User: One arginine stands out on this target's binding site, a positive charge with acidic residues and greasy ones for neighbours. The target is a SUF system NifU-family iron-sulfur cluster assembly protein from Verrucomicrobiota, perhaps only one domain of it, and the binder is a nanobody. Here are the two chains.
Target: MNSELKALYRDTLLKHSREPKNKRVLKDADAYFELKNPLCGDLITLYLKVSRRMVSEATFEAQCCSICMASASMLTEQITQSDIEGGIEFADSLIESLLQPGFSIATLENEDIQSLAGVKSFPSRIRCATLPWEAFKGAVSRLI
Starting binder: EVQLVESGGGLVQAGGSLRLSCVASGIDISNSYMAWYRQPPGNERDWVATIIPRRTFYADSVKGRFTVSRDNAKNTLYLQMNSLEPEDTATYYCWDYYHQIWGQGTLVTVSS

In silico complex, binder last:
Amino acid sequence: MNSELKALYRDTLLKHSREPKNKRVLKDADAYFELKNPLCGDLITLYLKVSRRMVSEATFEAQCCSICMASASMLTEQITQSDIEGGIEFADSLIESLLQPGFSIATLENEDIQSLAGVKSFPSRIRCATLPWEAFKGAVSRLI
Amino acid sequence: EVQLVESGGGLVQAGGSLRLSCVASGIDISNSYMAWYRQPPGNERDWVATIIPRRTFYADSVKGRFTVSRDNAKNTLYLQMNSLEPEDTATYYCWDYYHQIWGQGTLVTVSS
Repeated sequence: MNSELKALYRDTLLKHSREPKNKRVLKDADAYFELKNPLCGDLITLYLKVSRRMVSEATFEAQCCSICMASASMLTEQITQSDIEGGIEFADSLIESLLQPGFSIATLENEDIQSLAGVKSFPSRIRCATLPWEAFKGAVSRLI
Repeated sequence: EVQLVESGGGLVQAGGSLRLSCVASGIDISNSYMAWYRQPPGNERDWVATIIPRRTFYADSVKGRFTVSRDNAKNTLYLQMNSLEPEDTATYYCWDYYHQIWGQGTLVTVSS
């Protein structure tokens, strides 16, 4: 395993993948969105409850790799109790950062999420990290 | 069916220019996240440039020399390559983020 792959599986990422936060169906969600990564078969459904343009609860269900599981767990922690516009801006910034192998992810104000930076070197793994954030944007689009 | 087809590669002298095209079918590229990668002979694919709806990003090695753009009417992604160097010799691939597909590639050879 090369050093970039070892860095990808840091303790923070492994903790979130083994003990994901908020992994459950949300029966009374205001919106949900399902996405599949056709390359690796990762499947995620993100559920949102919102109140006054704030995300009051975010949960997910998934059948996916460790990177996607960890990313979804981190997403639910990042966007809960934040406004929807701020959540979308954060998601866009994360996706843009991961699509630029030469750009630093450290400018995002979330140390756990910085553990995803290793996917930048592996195009086939980028969407493992970004899929939950795309599902979030999709779920938000259904709130209108 | 979704396809990407690159063209425009060829042999060029150092200092010269080429424009690569990537014609997409089965997808609408106007709001797609797309990228150019290149694979030098005997090496792994390296990232070159990414385009998203309102932004473009470039690898340090090509910044200032390469420009990525799209023509939505022709559903085509372009890579304009100026001031080419022998180190730019590679097979160039376009890539679509959402469908996770590659084109078949177009060879660029830069001679000194």
Which residues meet at that site?

Reply: The arginine is the target's Arg127, on a helix with Ile126, Thr130 and Glu134. A second helix offers Asp92, Ile95, Glu96 and Leu99, and Pro123 and Leu39 lie nearby. The binder reaches them mostly through its three CDR loops. Residues are numbered straight along each chain, not by an antibody scheme. Structures and outcomes alike are computed here, not measured.

User: Take Y33F in CDR1, T50S in CDR2 and Y97R in CDR3 together. Tyr33 lies against target Ile95 and Leu99, and Thr50's side chain hydrogen-bonds to the backbone of Leu99. Tyr97 covers Leu99, Ile126, Arg127 and Glu134, with hydrogen bonds to Thr130 and Glu134. Would this variant outcompete the baseline for the target?

Reply: No, it would plausibly lose, by a plain margin. The model gives no dependable placement for the new side chains, so their contacts can't be read. One plausible cost is Tyr97's aromatic ring, which arginine can't replace over Leu99 and Ile126, but the three mutations aren't separated. The baseline stays as it was.

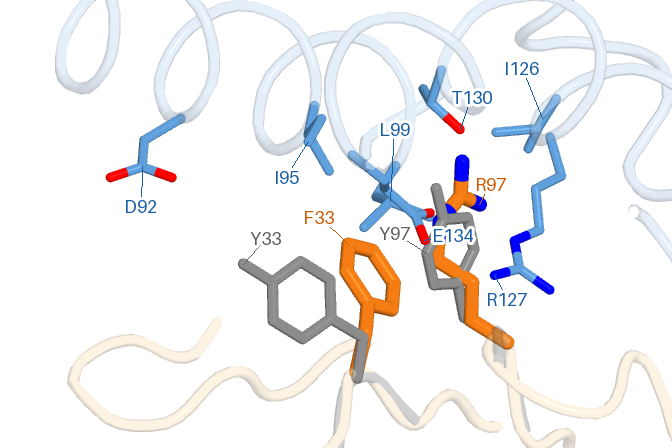
Y97R and Y33F beside target residues Leu99, Ile126, Arg127, Thr130 and Glu134, with the old side chains in gray, the new ones in orange and the target in blue. The close-ups each come from a single predicted structure, whose polar contacts are dashed; the description keeps to bonds found in a majority of the models.

User: Next, R54S in CDR2 with Y98D and Q100E in CDR3. Arg54 has no steady contact. Tyr98 lies on Arg127 and Glu134, and its backbone hydrogen-bonds to Arg127. Gln100 rests on Leu39. Is this variant predicted to strengthen or weaken binding?

Reply: It is predicted to strengthen it, by a large margin. The binder shifts on the target. Asp98 forms a salt bridge with Arg127 and touches Leu39, Ser54 hydrogen-bonds to Glu134, and Glu100 packs on Pro123 and Ser124 while its side chain hydrogen-bonds to Ser124's side chain and backbone. Tyr33 now reaches Arg127 and Thr130, though it leaves Ile95. An acid opposite Arg127 is a sensible charge match, but the credit can't be divided among the three. All three mutations carry forward into the new baseline.

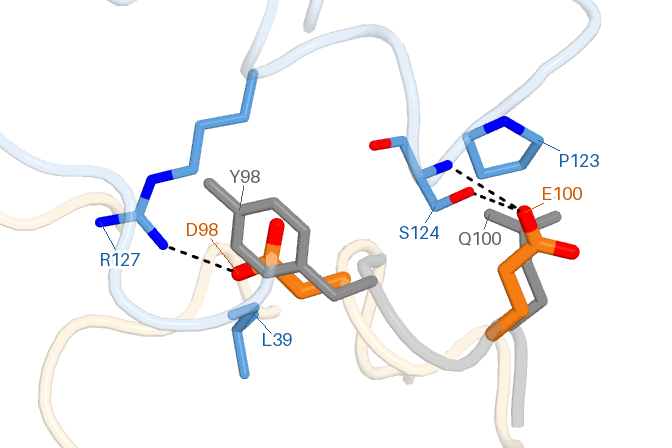
Y98D and Q100E near target residues Leu39, Pro123, Ser124 and Arg127.

User: On that new baseline, try I52L in CDR2. Ile52 packs on Leu99. After this mutation, how well does the binder bind?

Reply: Probably about as well as before. Leu52 still packs on Leu99. Nearby, Thr50 regains its hydrogen bond to Leu99's backbone, while Phe57 loses touch with Ile95. The likely reason is that one greasy side chain of the same size stands in for another. The baseline is unchanged.

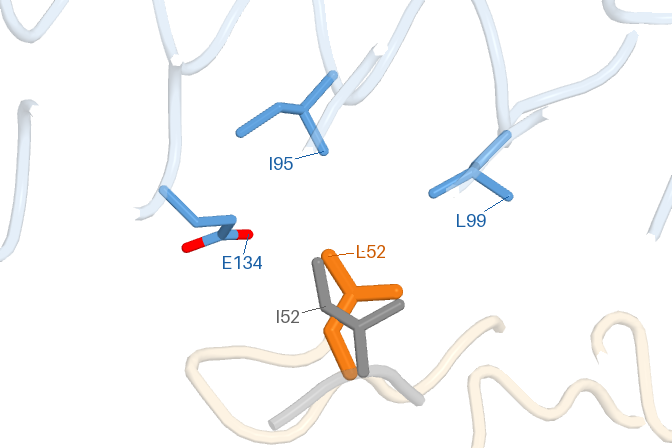
I52L beside target residue Leu99, with Ile95 and Glu134 nearby.

User: What about I52H and P53Y in CDR2 plus Y97L in CDR3? Ile52 packs on Leu99, and Pro53 only grazes Arg127. In this pose Tyr97 packs on Leu99, Pro123 and Ile126, and its backbone pairs with that of Ser124. If the binder carried all three, would its binding get stronger?

Reply: No, it is expected to weaken instead, and severely. No trustworthy pose emerges for the new residues. Histidine is more polar than isoleucine, so it may suit Leu99 poorly, and leucine at 97 lacks the tyrosine's ring. Which change does the damage is left open, and the baseline stands.

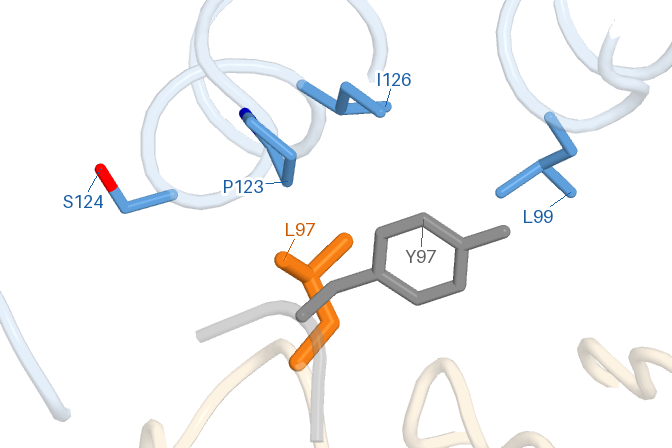
Y97L beside target residues Leu99, Pro123, Ser124 and Ile126.

User: Then R55K, alone, in CDR2. Arg55 forms salt bridges with Asp92 and Glu96 and packs on Glu96, although the target's Lys137, also positive, is close by. What's the likely effect?

Reply: Likely no real change in binding. Lys55 keeps both salt bridges, and neighbouring Phe57 trades its contact with Ile95 for one with Gln100. The simplest inference is that the two acids need a positive charge here, and either residue supplies it. The baseline keeps its arginine.

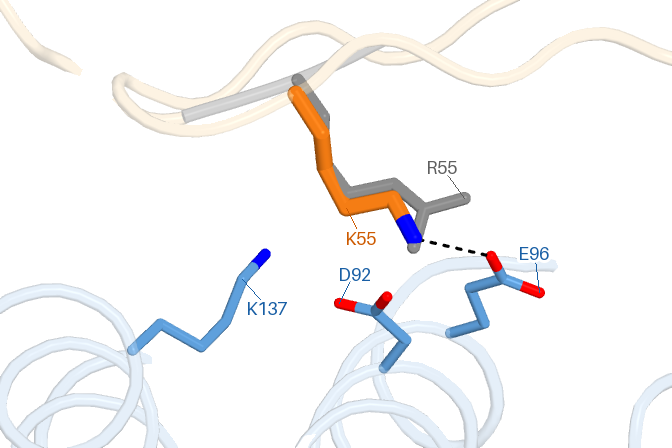
R55K between target residues Asp92 and Glu96, with Lys137 nearby.

User: Now N31M in CDR1, S54P in CDR2 and E100I in CDR3. Asn31's backbone hydrogen-bonds to Arg127, Ser54 hydrogen-bonds to Glu134, and Glu100 holds Ser124 while packing on Pro123. So if I introduce these, does binding go down?

Reply: Yes, it is predicted to drop a long way. The new side chains have no reliable modelled position. Neither proline nor isoleucine has a side chain that can hydrogen-bond, so the links to Glu134 and Ser124 are probably lost. The variant doesn't show which loss matters more, and the baseline remains.

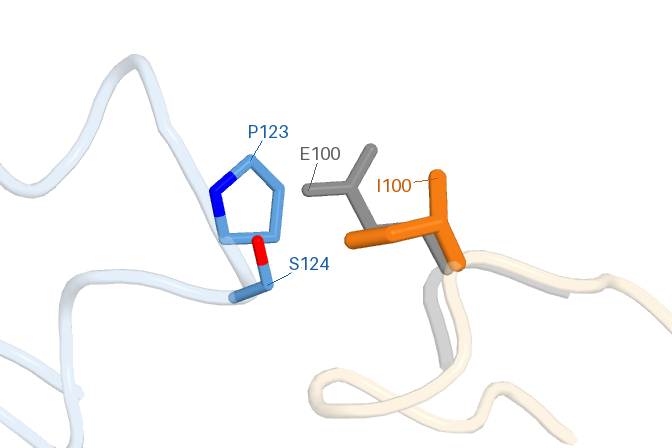
E100I beside target residues Pro123 and Ser124.

User: Consider F57L in CDR2. Phe57 packs on Ile95, Glu96 and Leu99. Would this variant outcompete the baseline for the target?

Reply: Yes, plausibly it would, by a plain margin. Leu57 keeps only the contact with Glu96, while Thr50 now packs on Leu99. Fewer contacts at 57 don't explain a gain. Perhaps the smaller side chain lets its neighbours settle better, but that is a guess. F57L joins the baseline.

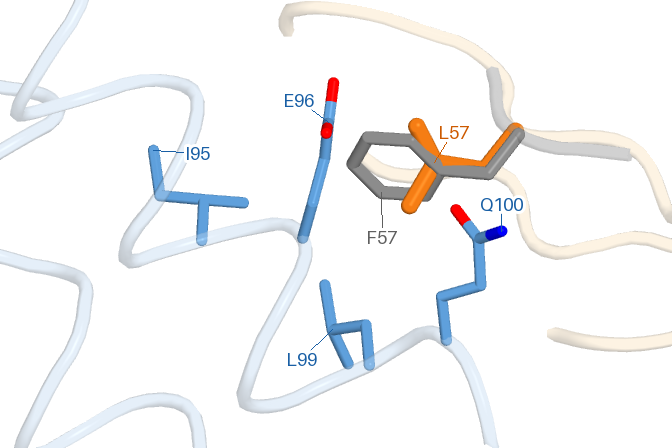
F57L near target residues Ile95, Glu96, Leu99 and Gln100.

User: With Leu57 in place, try N31D in CDR1. Asn31 meets Arg127 through a backbone hydrogen bond. Is this variant predicted to strengthen or weaken binding?

Reply: Neither; predicted binding stays about the same. Asp31 makes the same backbone hydrogen bond to Arg127 and shows no salt bridge. Since the backbone does the work, the side chain probably matters little in this swap. The baseline keeps Asn31.

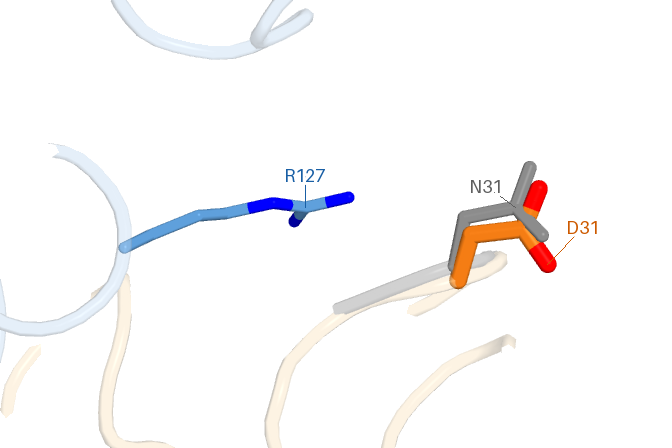
N31D beside target residue Arg127.

User: Next comes a set of three: D28T in CDR1, with R55K and L57M in CDR2. Asp28 has no steady contact, Arg55 bridges Asp92 and Glu96, and Leu57 packs on Glu96. After these mutations, how well does the binder bind?

Reply: Probably about as well as before. Thr28 still touches nothing steadily, Lys55 holds both salt bridges, and Met57 packs on Glu96 and Leu99. Tyr97 gains Pro123, while Thr50 loses Leu99. The charge at 55 and the greasy character at 57 are both kept, which plausibly accounts for the tie. The baseline doesn't change.

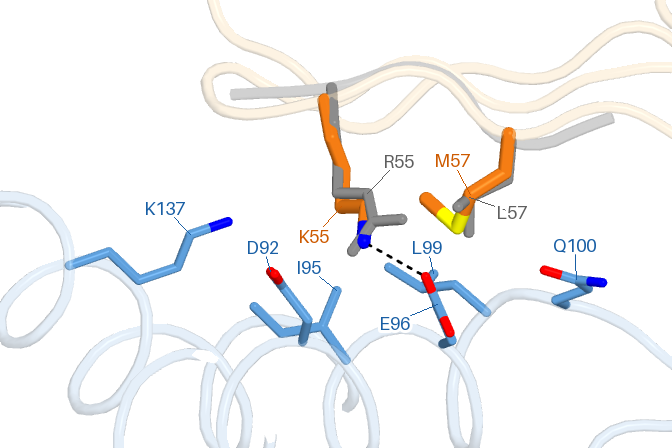
R55K and L57M near target residues Asp92, Glu96 and Leu99.

User: Look at S54G in CDR2, on its own. Ser54 hydrogen-bonds to Glu134. If the binder carried this mutation, would its binding get stronger?

Reply: No, it is predicted to weaken instead, by a plain margin. Gly54 has no steady contact with the target. Glycine has no side chain to hydrogen-bond with Glu134, and that lost link is the likely reason. Ser54 stays in the baseline.

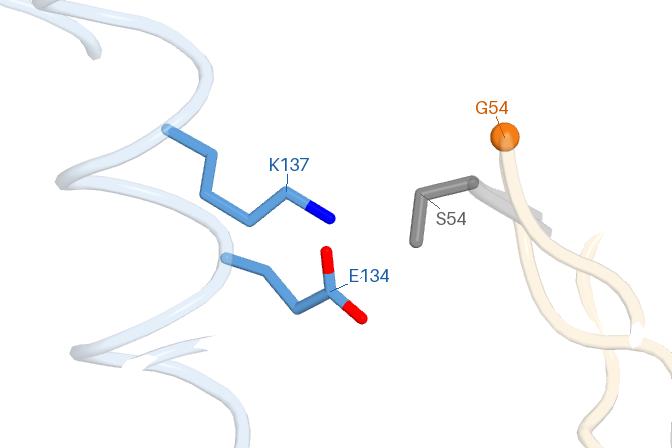
S54G near target residues Glu134 and Lys137.

User: Try S32F and Y33I in CDR1 with Y97M in CDR3. Ser32 makes only a marginal contact with Arg127. Tyr33 packs on Leu99 and Arg127 and hydrogen-bonds to Thr130. Tyr97 packs on Leu99 and Ile126, with its backbone paired to Ser124's. What's the likely effect?

Reply: Likely a large loss in binding. Phe32 finds Pro38 and Leu39, Ile33 keeps Leu99 and Arg127, and Met97 touches Leu99, Pro123 and Ile126. What disappears is largely polar: Tyr33's bond to Thr130, the backbone pairing at 97 and Ser54's bond to Glu134. Added greasy contact probably doesn't repay those losses, though no single mutation can be blamed. The baseline holds.

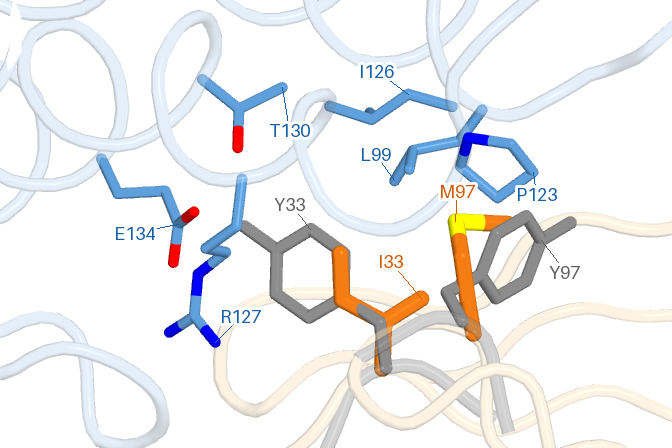
Y33I and Y97M near target residues Leu99, Pro123, Ile126, Arg127 and Thr130.

User: Now Y33D in CDR1 with T50L and S54N in CDR2. Tyr33 has the contacts just described, Thr50 packs on Leu99, and Ser54 hydrogen-bonds to Glu134. So if I introduce these, does binding go down?

Reply: Yes, it is predicted to drop sharply. The modelled placement is too uncertain to name new contacts. Asp33 would put a negative charge where an aromatic ring covered greasy Leu99, a likely mismatch, but the other two mutations may contribute. The baseline is kept.

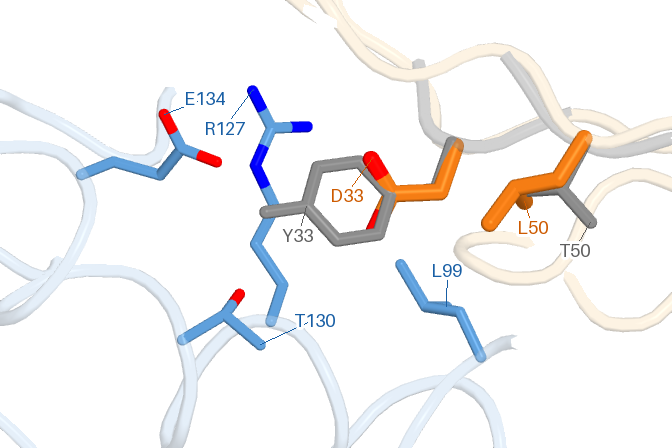
Y33D and T50L near target residues Leu99, Arg127, Thr130 and Glu134.

User: Another trio: T50D and S54R in CDR2 with D98I in CDR3. Thr50 packs on Leu99, Ser54 bonds to Glu134, and Asp98 touches Leu39 and forms the salt bridge with Arg127. Would this variant outcompete the baseline?

Reply: No, it would plausibly lose, and heavily. Again the model offers no firm position for the new residues. Isoleucine carries no charge to pair with Arg127, which is one likely cause, but this variant alone can't separate it from the changes at 50 and 54. The baseline stands.

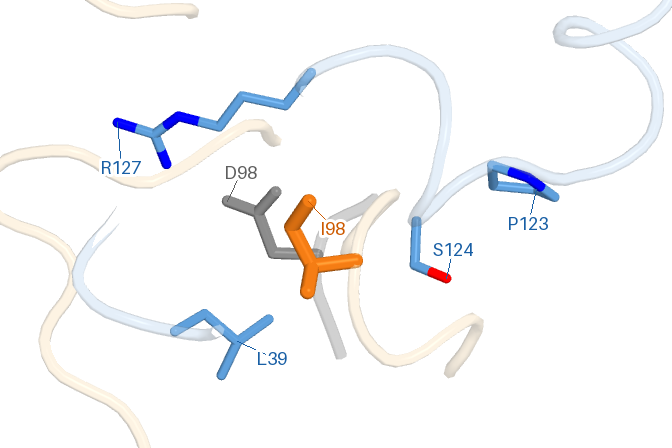
D98I near target residues Leu39, Pro123, Ser124 and Arg127.

User: Then take D98I by itself, where Asp98 has the same two partners, Leu39 and Arg127. Is it predicted to strengthen or weaken binding?

Reply: It is predicted to weaken it, again by a large margin. Ile98 has no dependable pose. With nothing else altered, the loss belongs to this mutation, and the missing negative charge opposite Arg127 is the likely reason. Asp98 stays.

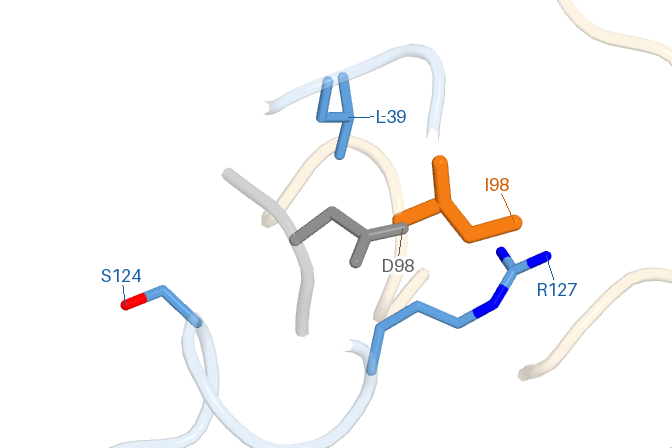
D98I near target residues Leu39, Ser124 and Arg127.

User: And T50L by itself in CDR2, where Thr50 packs on Leu99? After this mutation, how well does the binder bind?

Reply: Probably less well than before, by a plain margin. Leu50 still packs on Leu99, but Arg55 no longer packs on Glu96. The bulkier side chain may crowd its surroundings, so more grease against Leu99 isn't automatically better. The baseline keeps Thr50.

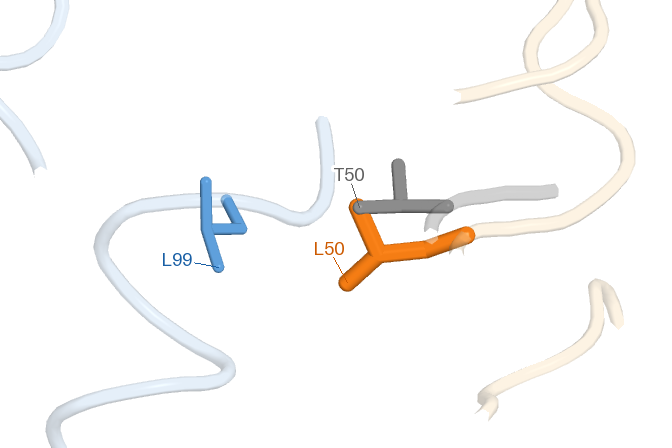
T50L beside target residue Leu99.

User: Consider S32A in CDR1. Ser32 has only that marginal contact with Arg127. If the binder carried this mutation, would its binding get stronger?

Reply: No, predicted binding would stay about the same. Ala32 makes the same slight contact. The serine's hydroxyl probably contributes little here, so losing it costs little. The baseline remains as it was.

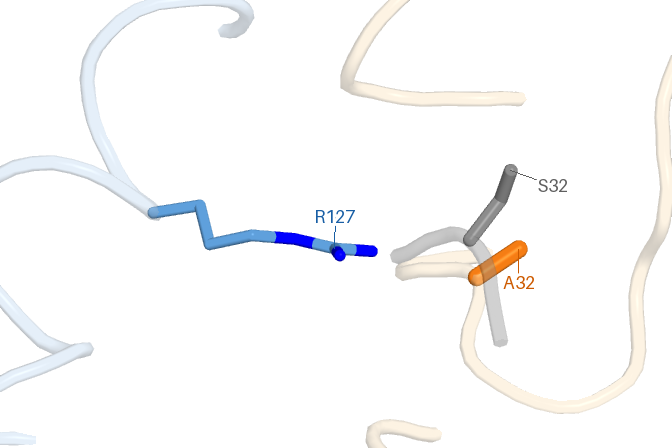
S32A beside target residue Arg127.

User: Which design is best overall, then?

Reply: The baseline with R54S, F57L, Y98D and Q100E, predicted to bind far better than the starting binder. Whether it really binds is unknown.
Final binder: EVQLVESGGGLVQAGGSLRLSCVASGIDISNSYMAWYRQPPGNERDWVATIIPSRTLYADSVKGRFTVSRDNAKNTLYLQMNSLEPEDTATYYCWDYDHEIWGQGTLVTVSS

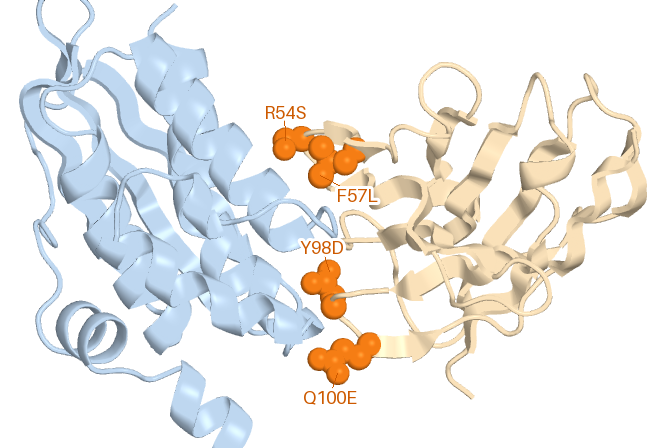
The whole final complex, with the target in pale blue, the binder in pale orange and the side chains that differ from the start as orange spheres.

User: So what does this target want from a binder?

Reply: The predictions favor, above all, an acid at binder position 98 to face the target's Arg127; isoleucine there is predicted to be costly even alone. At 54 they favor a small side chain that can hydrogen-bond to Glu134. Glycine alone weakens predicted binding, and proline, asparagine and arginine appear only in losing groups.

At 55, keep a positive charge for Asp92 and Glu96; arginine and lysine look interchangeable. Against Leu99, position 52 accepts isoleucine or leucine, while histidine was tried only in a losing group. Position 50 favors threonine over bulkier leucine. At 57, leucine is predicted to beat phenylalanine, and methionine looks tolerable.

Tyrosines at 33 and 97 are worth keeping, since every variant that replaces them is predicted to lose, though always alongside other mutations. Glu100 suits Ser124 in the model, with the same caution: it arrived in a group, and its replacement was tested in one. Positions 31 and 32 look more forgiving, as N31D and S32A change little, though methionine at 31 and phenylalanine at 32 appear only in losing groups.

What the predictions say to avoid is removing the charge opposite Arg127, giving up the polar link to Glu134, or adding bulk beside Leu99 in the hope that more contact will raise predicted affinity.